Q: The target is the exodeoxyribonuclease 7 small subunit from Bacteroidota: MAKKENLSYQAAMTELESIMKLLEAGQLDVDDMVKQVQRASELISFCQQKLSKTEEAIAAIFKEDNEA

The starting antibody Fv, numbered sequentially along each chain, is: VH: QVQLVQSGAEVKKPGASVKVSCKASGYDFDKHFMSWVRQAPGQGIEWMGWIVAKIGLTNYAQKVQGRVTMTTDRSTSTAYMDLRSLRSDDTAVYYCARLEIIPLEGGGVYLTMDVWGQGTTVTVSS VL: DVVMTQSPLSLPVTLGQPASISCRSSQSLLSSRGNTYLNWFQQRPGQSPRRLIYKVSNRASGVPDRFSGSGSGTDFTLKISRVEAEDVGFYYCMQMKSPSITFGGGTKVEIK

Structure prediction before any mutation:
Amino acid sequence: MAKKENLSYQAAMTELESIMKLLEAGQLDVDDMVKQVQRASELISFCQQKLSKTEEAIAAIFKEDNEA
Amino acid sequence: QVQLVQSGAEVKKPGASVKVSCKASGYDFDKHFMSWVRQAPGQGIEWMGWIVAKIGLTNYAQKVQGRVTMTTDRSTSTAYMDLRSLRSDDTAVYYCARLEIIPLEGGGVYLTMDVWGQGTTVTVSS
Amino acid sequence: DVVMTQSPLSLPVTLGQPASISCRSSQSLLSSRGNTYLNWFQQRPGQSPRRLIYKVSNRASGVPDRFSGSGSGTDFTLKISRVEAEDVGFYYCMQMKSPSITFGGGTKVEIK
């Protein structure tokens, strides 16, 4: 993973875009296609989890203001 | 106990659209593909496409490319097939069928249709 | 697309006699990983298709042992060793070596 949060998210999105192009080209045997779909699923889950952690961090900031 | 239950029969005019649903139960919907096929009266089975339930990736048969959209609603474990610009030769029984992913010894996977819906008759007539 | 050709189109048989259905693909169904992606389905009159055979020769659960599959590369055969009345219907081969699925044209088995 990249050392910065934005780089890690951006790297995942770049890889996902490459996978989608490969799948759309339609040249893969089913064995290879399934491997690419599984990798795409992992990248989507990673990106979703990263967004949820950002939302939690923002919510914590608002709670801190209320306690002040 | 795996079941695929399809929506009821439809009668449509040429140029209309039809959306067939396929509700899945008894398995993890997100871990499978859903395929759609059709069978015109007195004819063989024609594959229309498949969708990866979890991520929505689709692959459509060339003959219906541009007229078909396959989607899923993961919260209800339901697959949909929407066929537009209907013609009389779209009259058929439409089936959903689960693509089972079978892990193989030595690596790799095998995909096959293992469970089929009951079929949905779509009639396109003037 | 991989073209799947079945023969015969119609197969009248006498009860208790064997039946044999041929399926030929326009390309080898052997994957780079050494798996052969050939399936057989049965469709009884008025019913949905059901899986009979996967991976050339593996019977699906609940399929009687009178059904057997064989073949390799581009040439495949489904055999029924002794046809029973319940075997009447259509039989289809299907390939999924390519992500774009194709079926054979079907073979009608009927009792004469």

A: All structures and binding outcomes here are computed predictions, not measurements.

Q: Would you expect VH I55T + VH V109T + VL Y37F to help this binder engage the target?

A: No, it should hinder engagement. Originally, VH I55 rests on target S41 and I44, VH V109 on target V34, and VL Y37 hydrogen-bonds to target D31. The candidate has no reliable pose, but smaller hydrophobic surfaces and the missing tyrosine hydroxyl could each contribute.

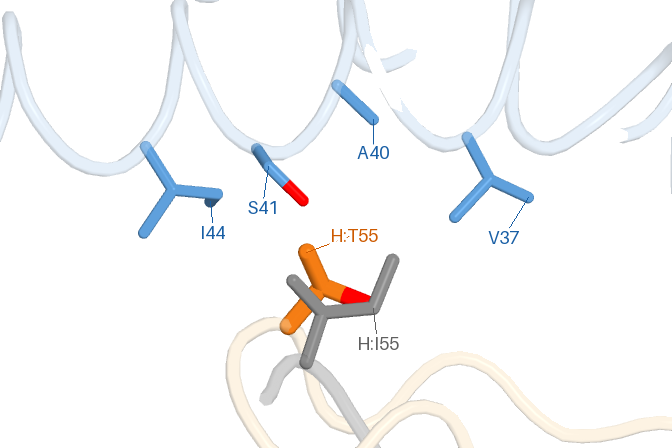
VH I55T beside target V37, A40, S41 and I44, with the old side chain gray, the new orange and the target blue. Dashes in these pictures mark polar contacts in a single prediction; a bond that most other predictions lack is treated as absent in the text.

Q: Does VH F33L + VH K54Y + VL S31Y weaken the interaction?

A: Yes, it is predicted to, and placement becomes uncertain. In the baseline, VH F33 covers target M33 and V37, VH K54 grazes target S41 and S45, and VL S31 hydrogen-bonds to target D31. Leucine may cover less, while tyrosine may crowd the serine's site.

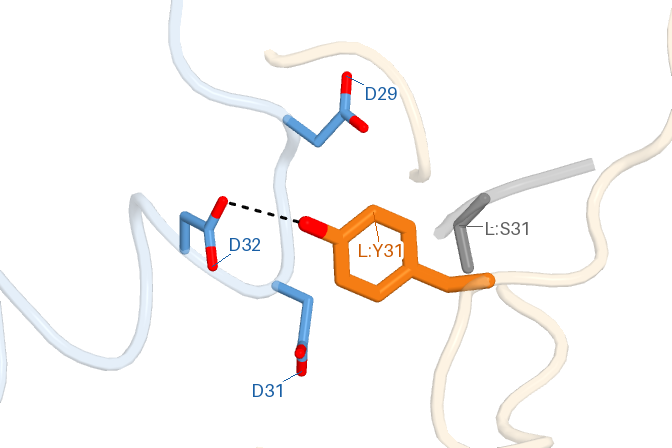
VL S31Y with target D29, D31 and D32.

Q: Does VH F29L + VH K54S + VL P99V cost us anything in binding?

A: Yes, predicted binding drops. VH F29 has no steady target contact and VH K54 little, whereas VL P99 sits against target L28 and M33. Altered loop shapes might matter, but no dependable pose shows it.

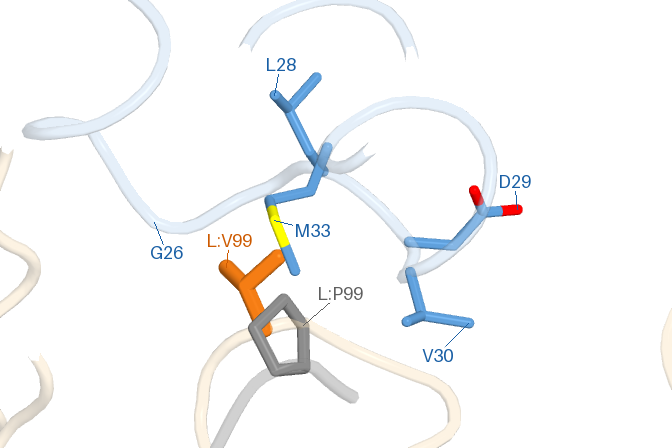
VL P99V with target L28, V30 and M33.

Q: Would you expect VH I55D alone to help?

A: No, it should hinder engagement, and the pose is unreliable. Aspartate puts a charge where isoleucine meets target S41 and I44, so this stretch of helix probably prefers a nonpolar partner.

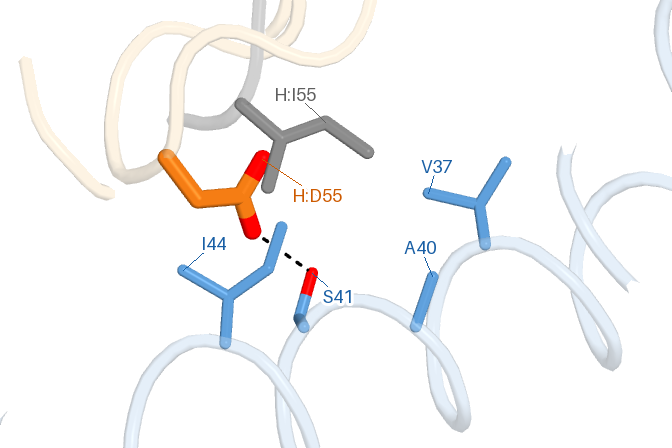
VH I55D with target V37, A40, S41 and I44.

Q: Does VL Y37F + VL K97N + VL P99G weaken the interaction?

A: Yes, severely in the prediction, with no trustworthy pose. VL Y37 can no longer hydrogen-bond to target D31, and glycine gives up the proline ring against target L28 and M33. It may also loosen CDR-L3, where VL K97 pairs backbone to backbone with target V30.

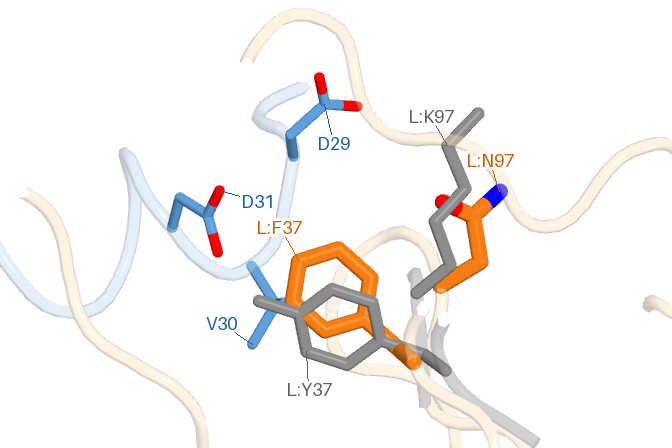
VL Y37F + VL K97N with target D29, V30 and D31.

Q: Does VL S32K cost us any binding?

A: No, it gains predicted binding and becomes the baseline. Serine only brushes target D29, while the longer, positive lysine forms a salt bridge with target D32, plausibly suiting this acidic patch.

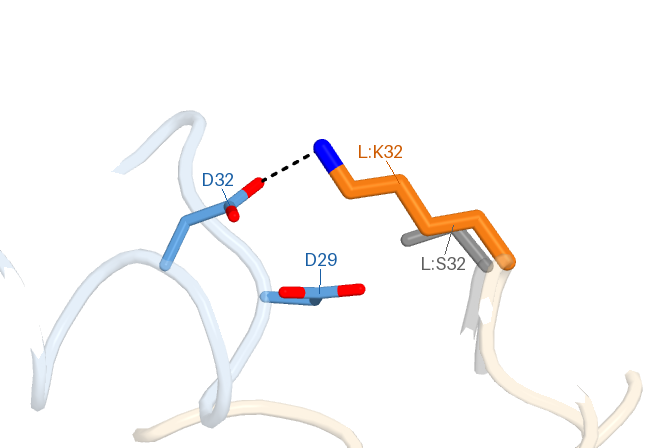
VL S32K with target D29 and D32.

Q: Would you expect VH F33L + VH G108R + VL Y37E to help?

A: No, it should hinder engagement badly, and no pose is convincing. The aromatic rings against target M33, V37 and V30 disappear. Glutamate could repel target D31, and arginine adds bulk where VH G108 skims that same residue.

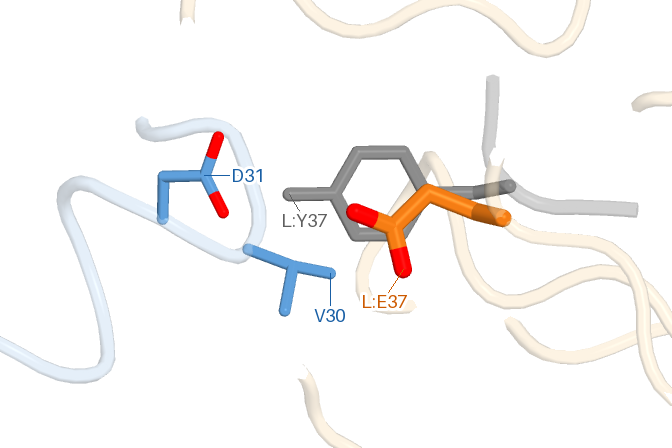
VL Y37E with target V30 and D31.

Q: Does VH L57Y + VH I101L + VL M96L weaken the interaction?

A: No, the modelled interaction tightens, so all are carried forward. VH Y57 keeps leucine's contact with target L23 and adds a hydrogen bond to its backbone. VH L101 now grazes target V34 and Q38, VL L96 stays marginal, and VH I55 extends onto target V37 and A40. Together these seem to outweigh losing the VL R33 salt bridges and the VH V109 backbone bond to target D31.

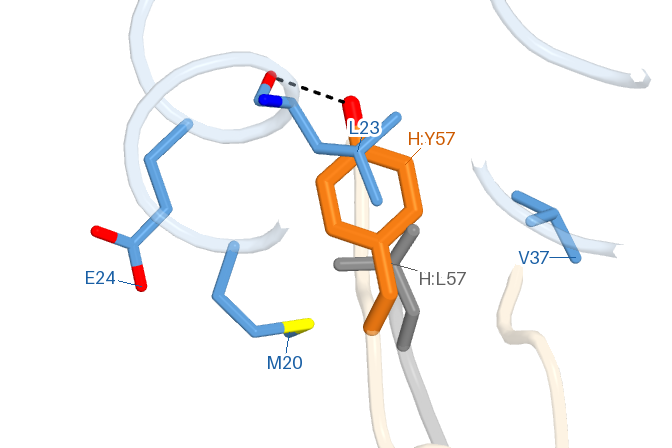
VH L57Y with target M20, L23, E24 and V37.

Q: Does VH L104G + VL R33G + VL P99S cost us anything?

A: No, computed binding improves, making this the baseline. VL R33 lies near target K35, a like charge; glycine removes that possible repulsion and hydrogen-bonds to target D31 through its backbone. VH 104 stays out of contact, and VL 99 still just brushes target L28. Elsewhere, VH K54 bonds to target S41, and VH Y57 trades its hydrogen bond for contact with target M33 and V37.

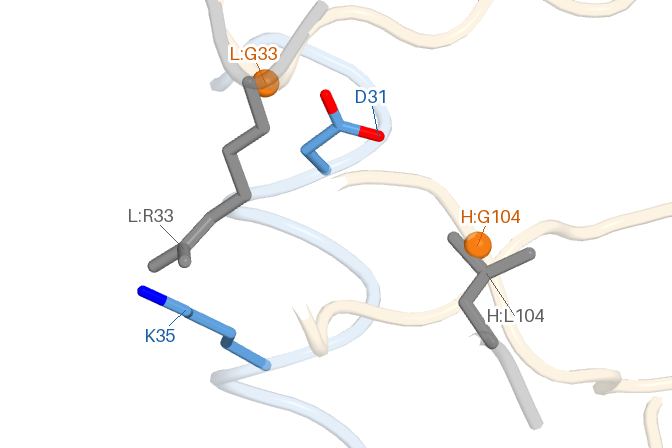
VL R33G + VH L104G with target D31 and K35.

Q: Would you expect VH F33M + VH V52I + VL G34E to help?

A: No, it should greatly hinder engagement, leaving the pose unresolved. VH F33 and VH V52 both meet target V37, so reshaping them may spoil the fit. Replacing VL G34 with glutamate also brings negative charge near target D31.

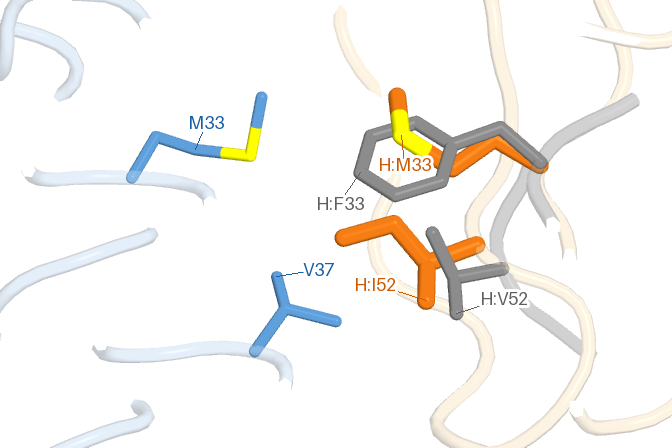
VH F33M + VH V52I with target M33 and V37.

Q: Does VH Y57L + VH V109L + VL S99G weaken the interaction?

A: Yes, the model has it weakening. VH L57 touches target L23 and E24 but gives up M33 and V37. VH 109 moves from target V34 to Q38, VL 99 remains peripheral, and VH I55 loses target V37 and A40. Thinner hydrophobic coverage is a likely reason.

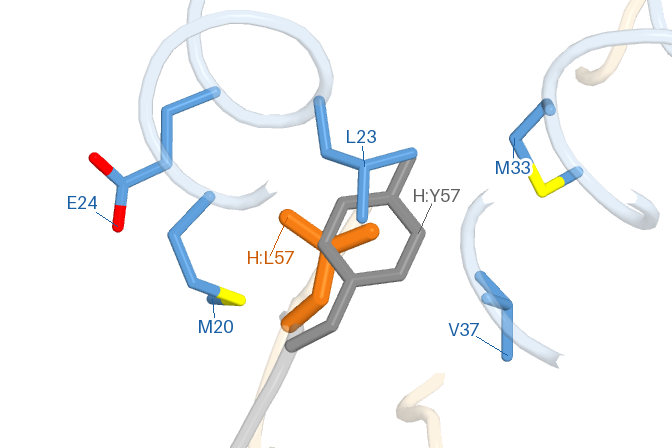
VH Y57L with target L23, E24, M33 and V37.

Q: Does VH M34I + VH G56N + VL S98N cost us any binding?

A: No, predicted binding rises, and this becomes the baseline. None starts with a steady contact; afterwards, VH N56 merely grazes target M20 and VL N98 target L28. The benefit may be indirect, since VL Y37 now leans on target D31 and VL K97 regains its backbone bond to target V30.

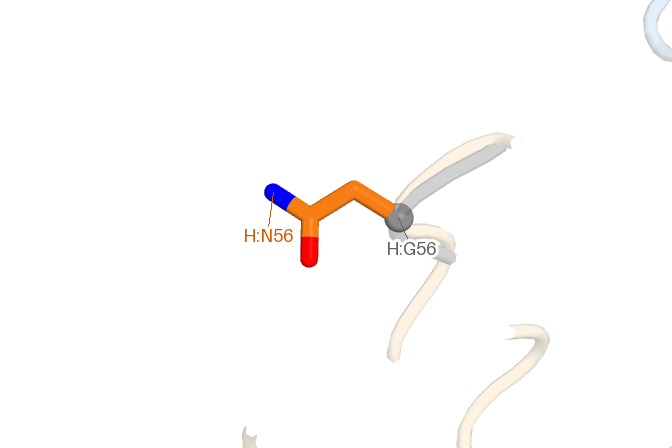
VH G56N, with no target residue near enough to draw.

Q: Would you expect VH K54S + VH Y57L + VL Y37V to help?

A: No, it should hinder engagement sharply. Serine loses lysine's hydrogen bonds to target S41 and S45, leucine leaves target M33, and valine loses target D31 while scarcely reaching V30. The shorter side chains apparently cannot span these gaps, and new contacts around target D29, D31 and D32 do not compensate.

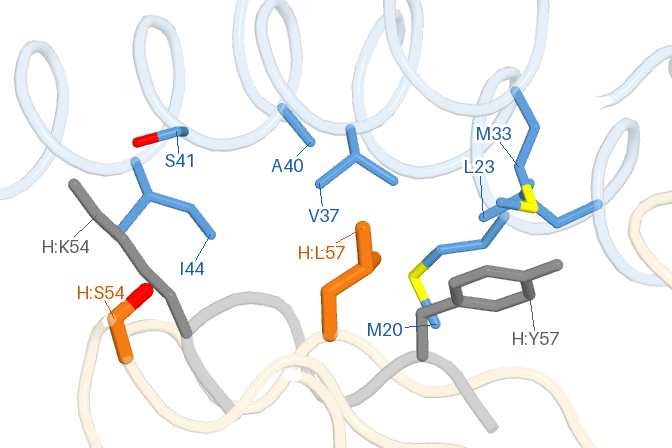
VH Y57L + VH K54S with target L23, M33, V37 and S41.

Q: Does VH L101Y weaken the interaction?

A: No, the predicted interaction is essentially unaffected, so leucine stays. Both side chains rest on target V34, suggesting room for a ring without any advantage from it.

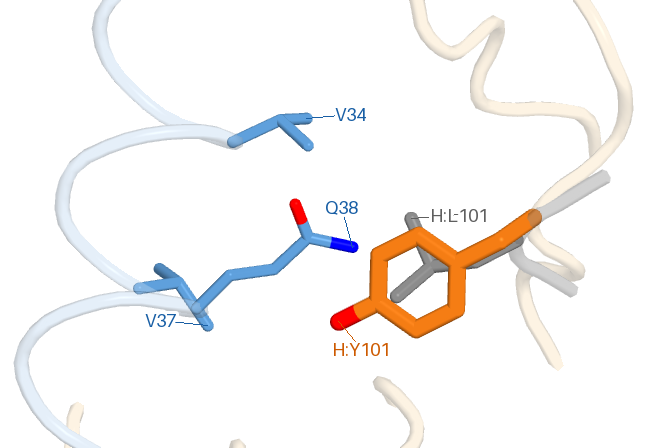
VH L101Y with target V34, V37 and Q38.

Q: Does VH Y57R cost us anything?

A: Yes, much predicted binding is lost. Arginine reaches target M20 and forms a salt bridge with E24, but abandons L23, M33 and V37. This lone mutation suggests that covering the hydrophobic patch matters more than pairing charges beside it.

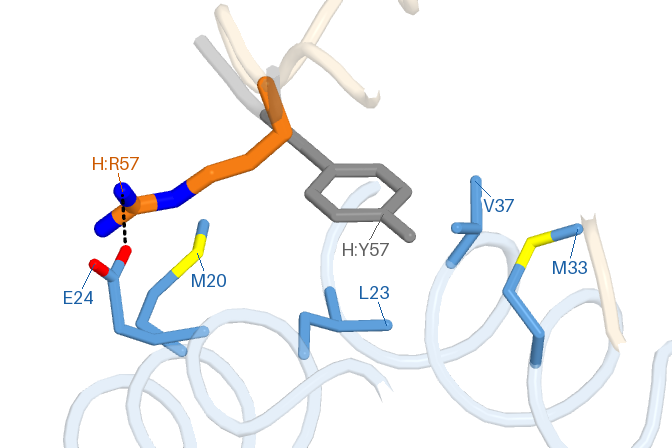
VH Y57R with target M20, L23, E24, M33 and V37.

Q: Would you expect VH F33I + VH L111N + VL S99Y to help?

A: No, it should hinder engagement considerably. VH 33 loses target M33 and V37, and VH 111 loses target V30 and V34. VL Y99 exchanges serine's hydrogen bond to the target L28 backbone for contact with G26, L28 and M33, which seemingly cannot replace that central packing.

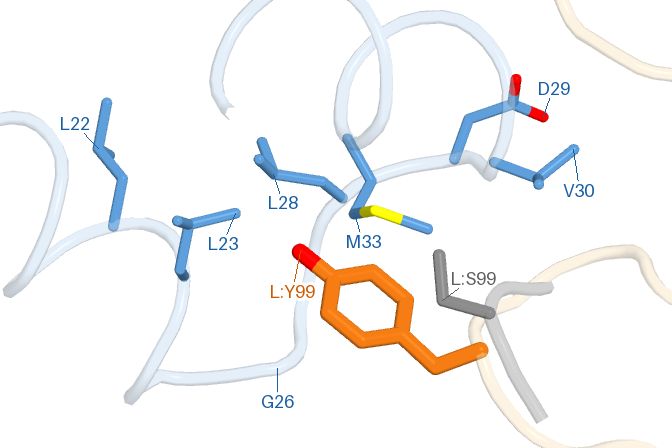
VL S99Y with target G26, L28 and M33.

Q: Does VH Y57L + VL Y37V + VL S99T weaken the interaction?

A: Yes, markedly in the model. VL T99 bonds to the target L28 backbone and adds contact with L28 and M33, but VH 57 loses target M33 and VL 37 loses target D31. The pose shifts, and VH K54 lets go of target S41 and S45, hinting that the tyrosines help position the binder.

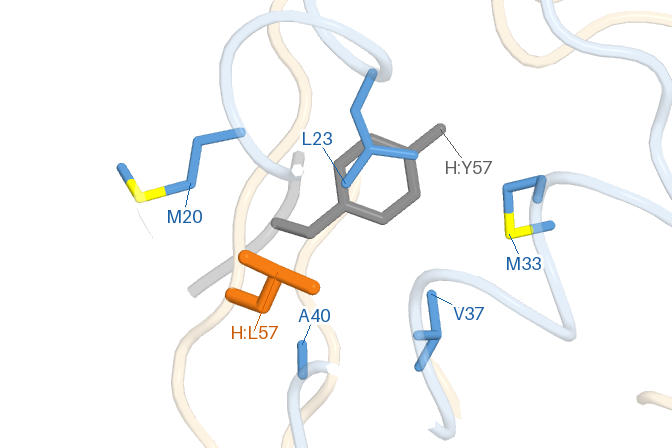
VH Y57L with target L23, M33 and V37.

Q: Does VH F33Y + VL G33I + VL N98D cost us any binding?

A: No cost; predicted binding holds, and the baseline stays. VH Y33 preserves the ring on target M33 and V37, VL I33 swaps a backbone bond to target D31 for packing against it, and VL D98 remains peripheral. Small gains and losses may cancel.

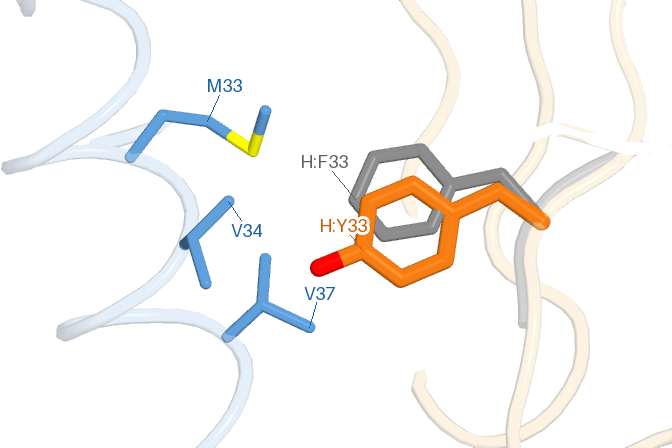
VH F33Y with target M33, V34 and V37.

Q: Which design comes out best overall?

A: It carries VH M34I + G56N + L57Y + I101L + L104G and VL S32K + R33G + M96L + S98N + P99S, and is predicted to bind far better than the start: VH: QVQLVQSGAEVKKPGASVKVSCKASGYDFDKHFISWVRQAPGQGIEWMGWIVAKINYTNYAQKVQGRVTMTTDRSTSTAYMDLRSLRSDDTAVYYCARLELIPGEGGGVYLTMDVWGQGTTVTVSS VL: DVVMTQSPLSLPVTLGQPASISCRSSQSLLSKGGNTYLNWFQQRPGQSPRRLIYKVSNRASGVPDRFSGSGSGTDFTLKISRVEAEDVGFYYCMQLKNSSITFGGGTKVEIK

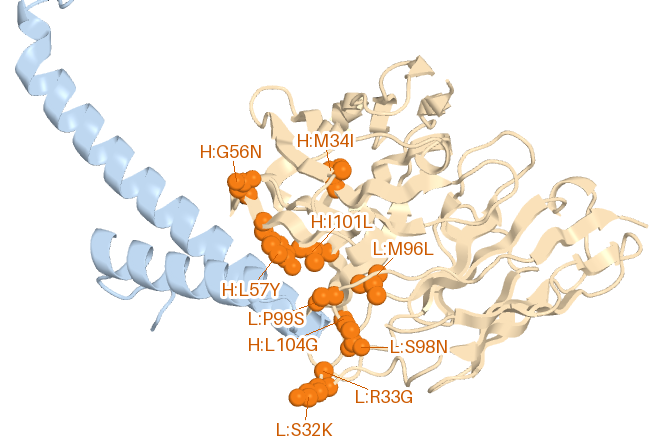
The final complex, with the target pale blue, the binder pale orange and mutated side chains as orange spheres.

Q: What does this target want from a binder?

A: The predictions favor broad hydrophobic coverage of target L23, V30, M33, V34 and V37. That means aromatics at VH 33, 50 and 57, supported by VH V52, V109 and L111, with leucine or tyrosine at VH 101. Further along the helix, VH I55 supplies nonpolar packing and VH K54 reaches target S41 and S45.

At the acidic patch, they favor hydrogen bonds to target D31 from VL S31, N35, Y37 and the G33 backbone, with lysine at VL 32 nearby. VL K97 and S99 hold the backbone of target V30 and L28.

The clearest things to avoid are aspartate at VH 55 and arginine at VH 57. The predictions also disfavor dropping the rings at VH 33 or VL 37 and adding acids beside target D31, though that evidence comes only from combined mutations.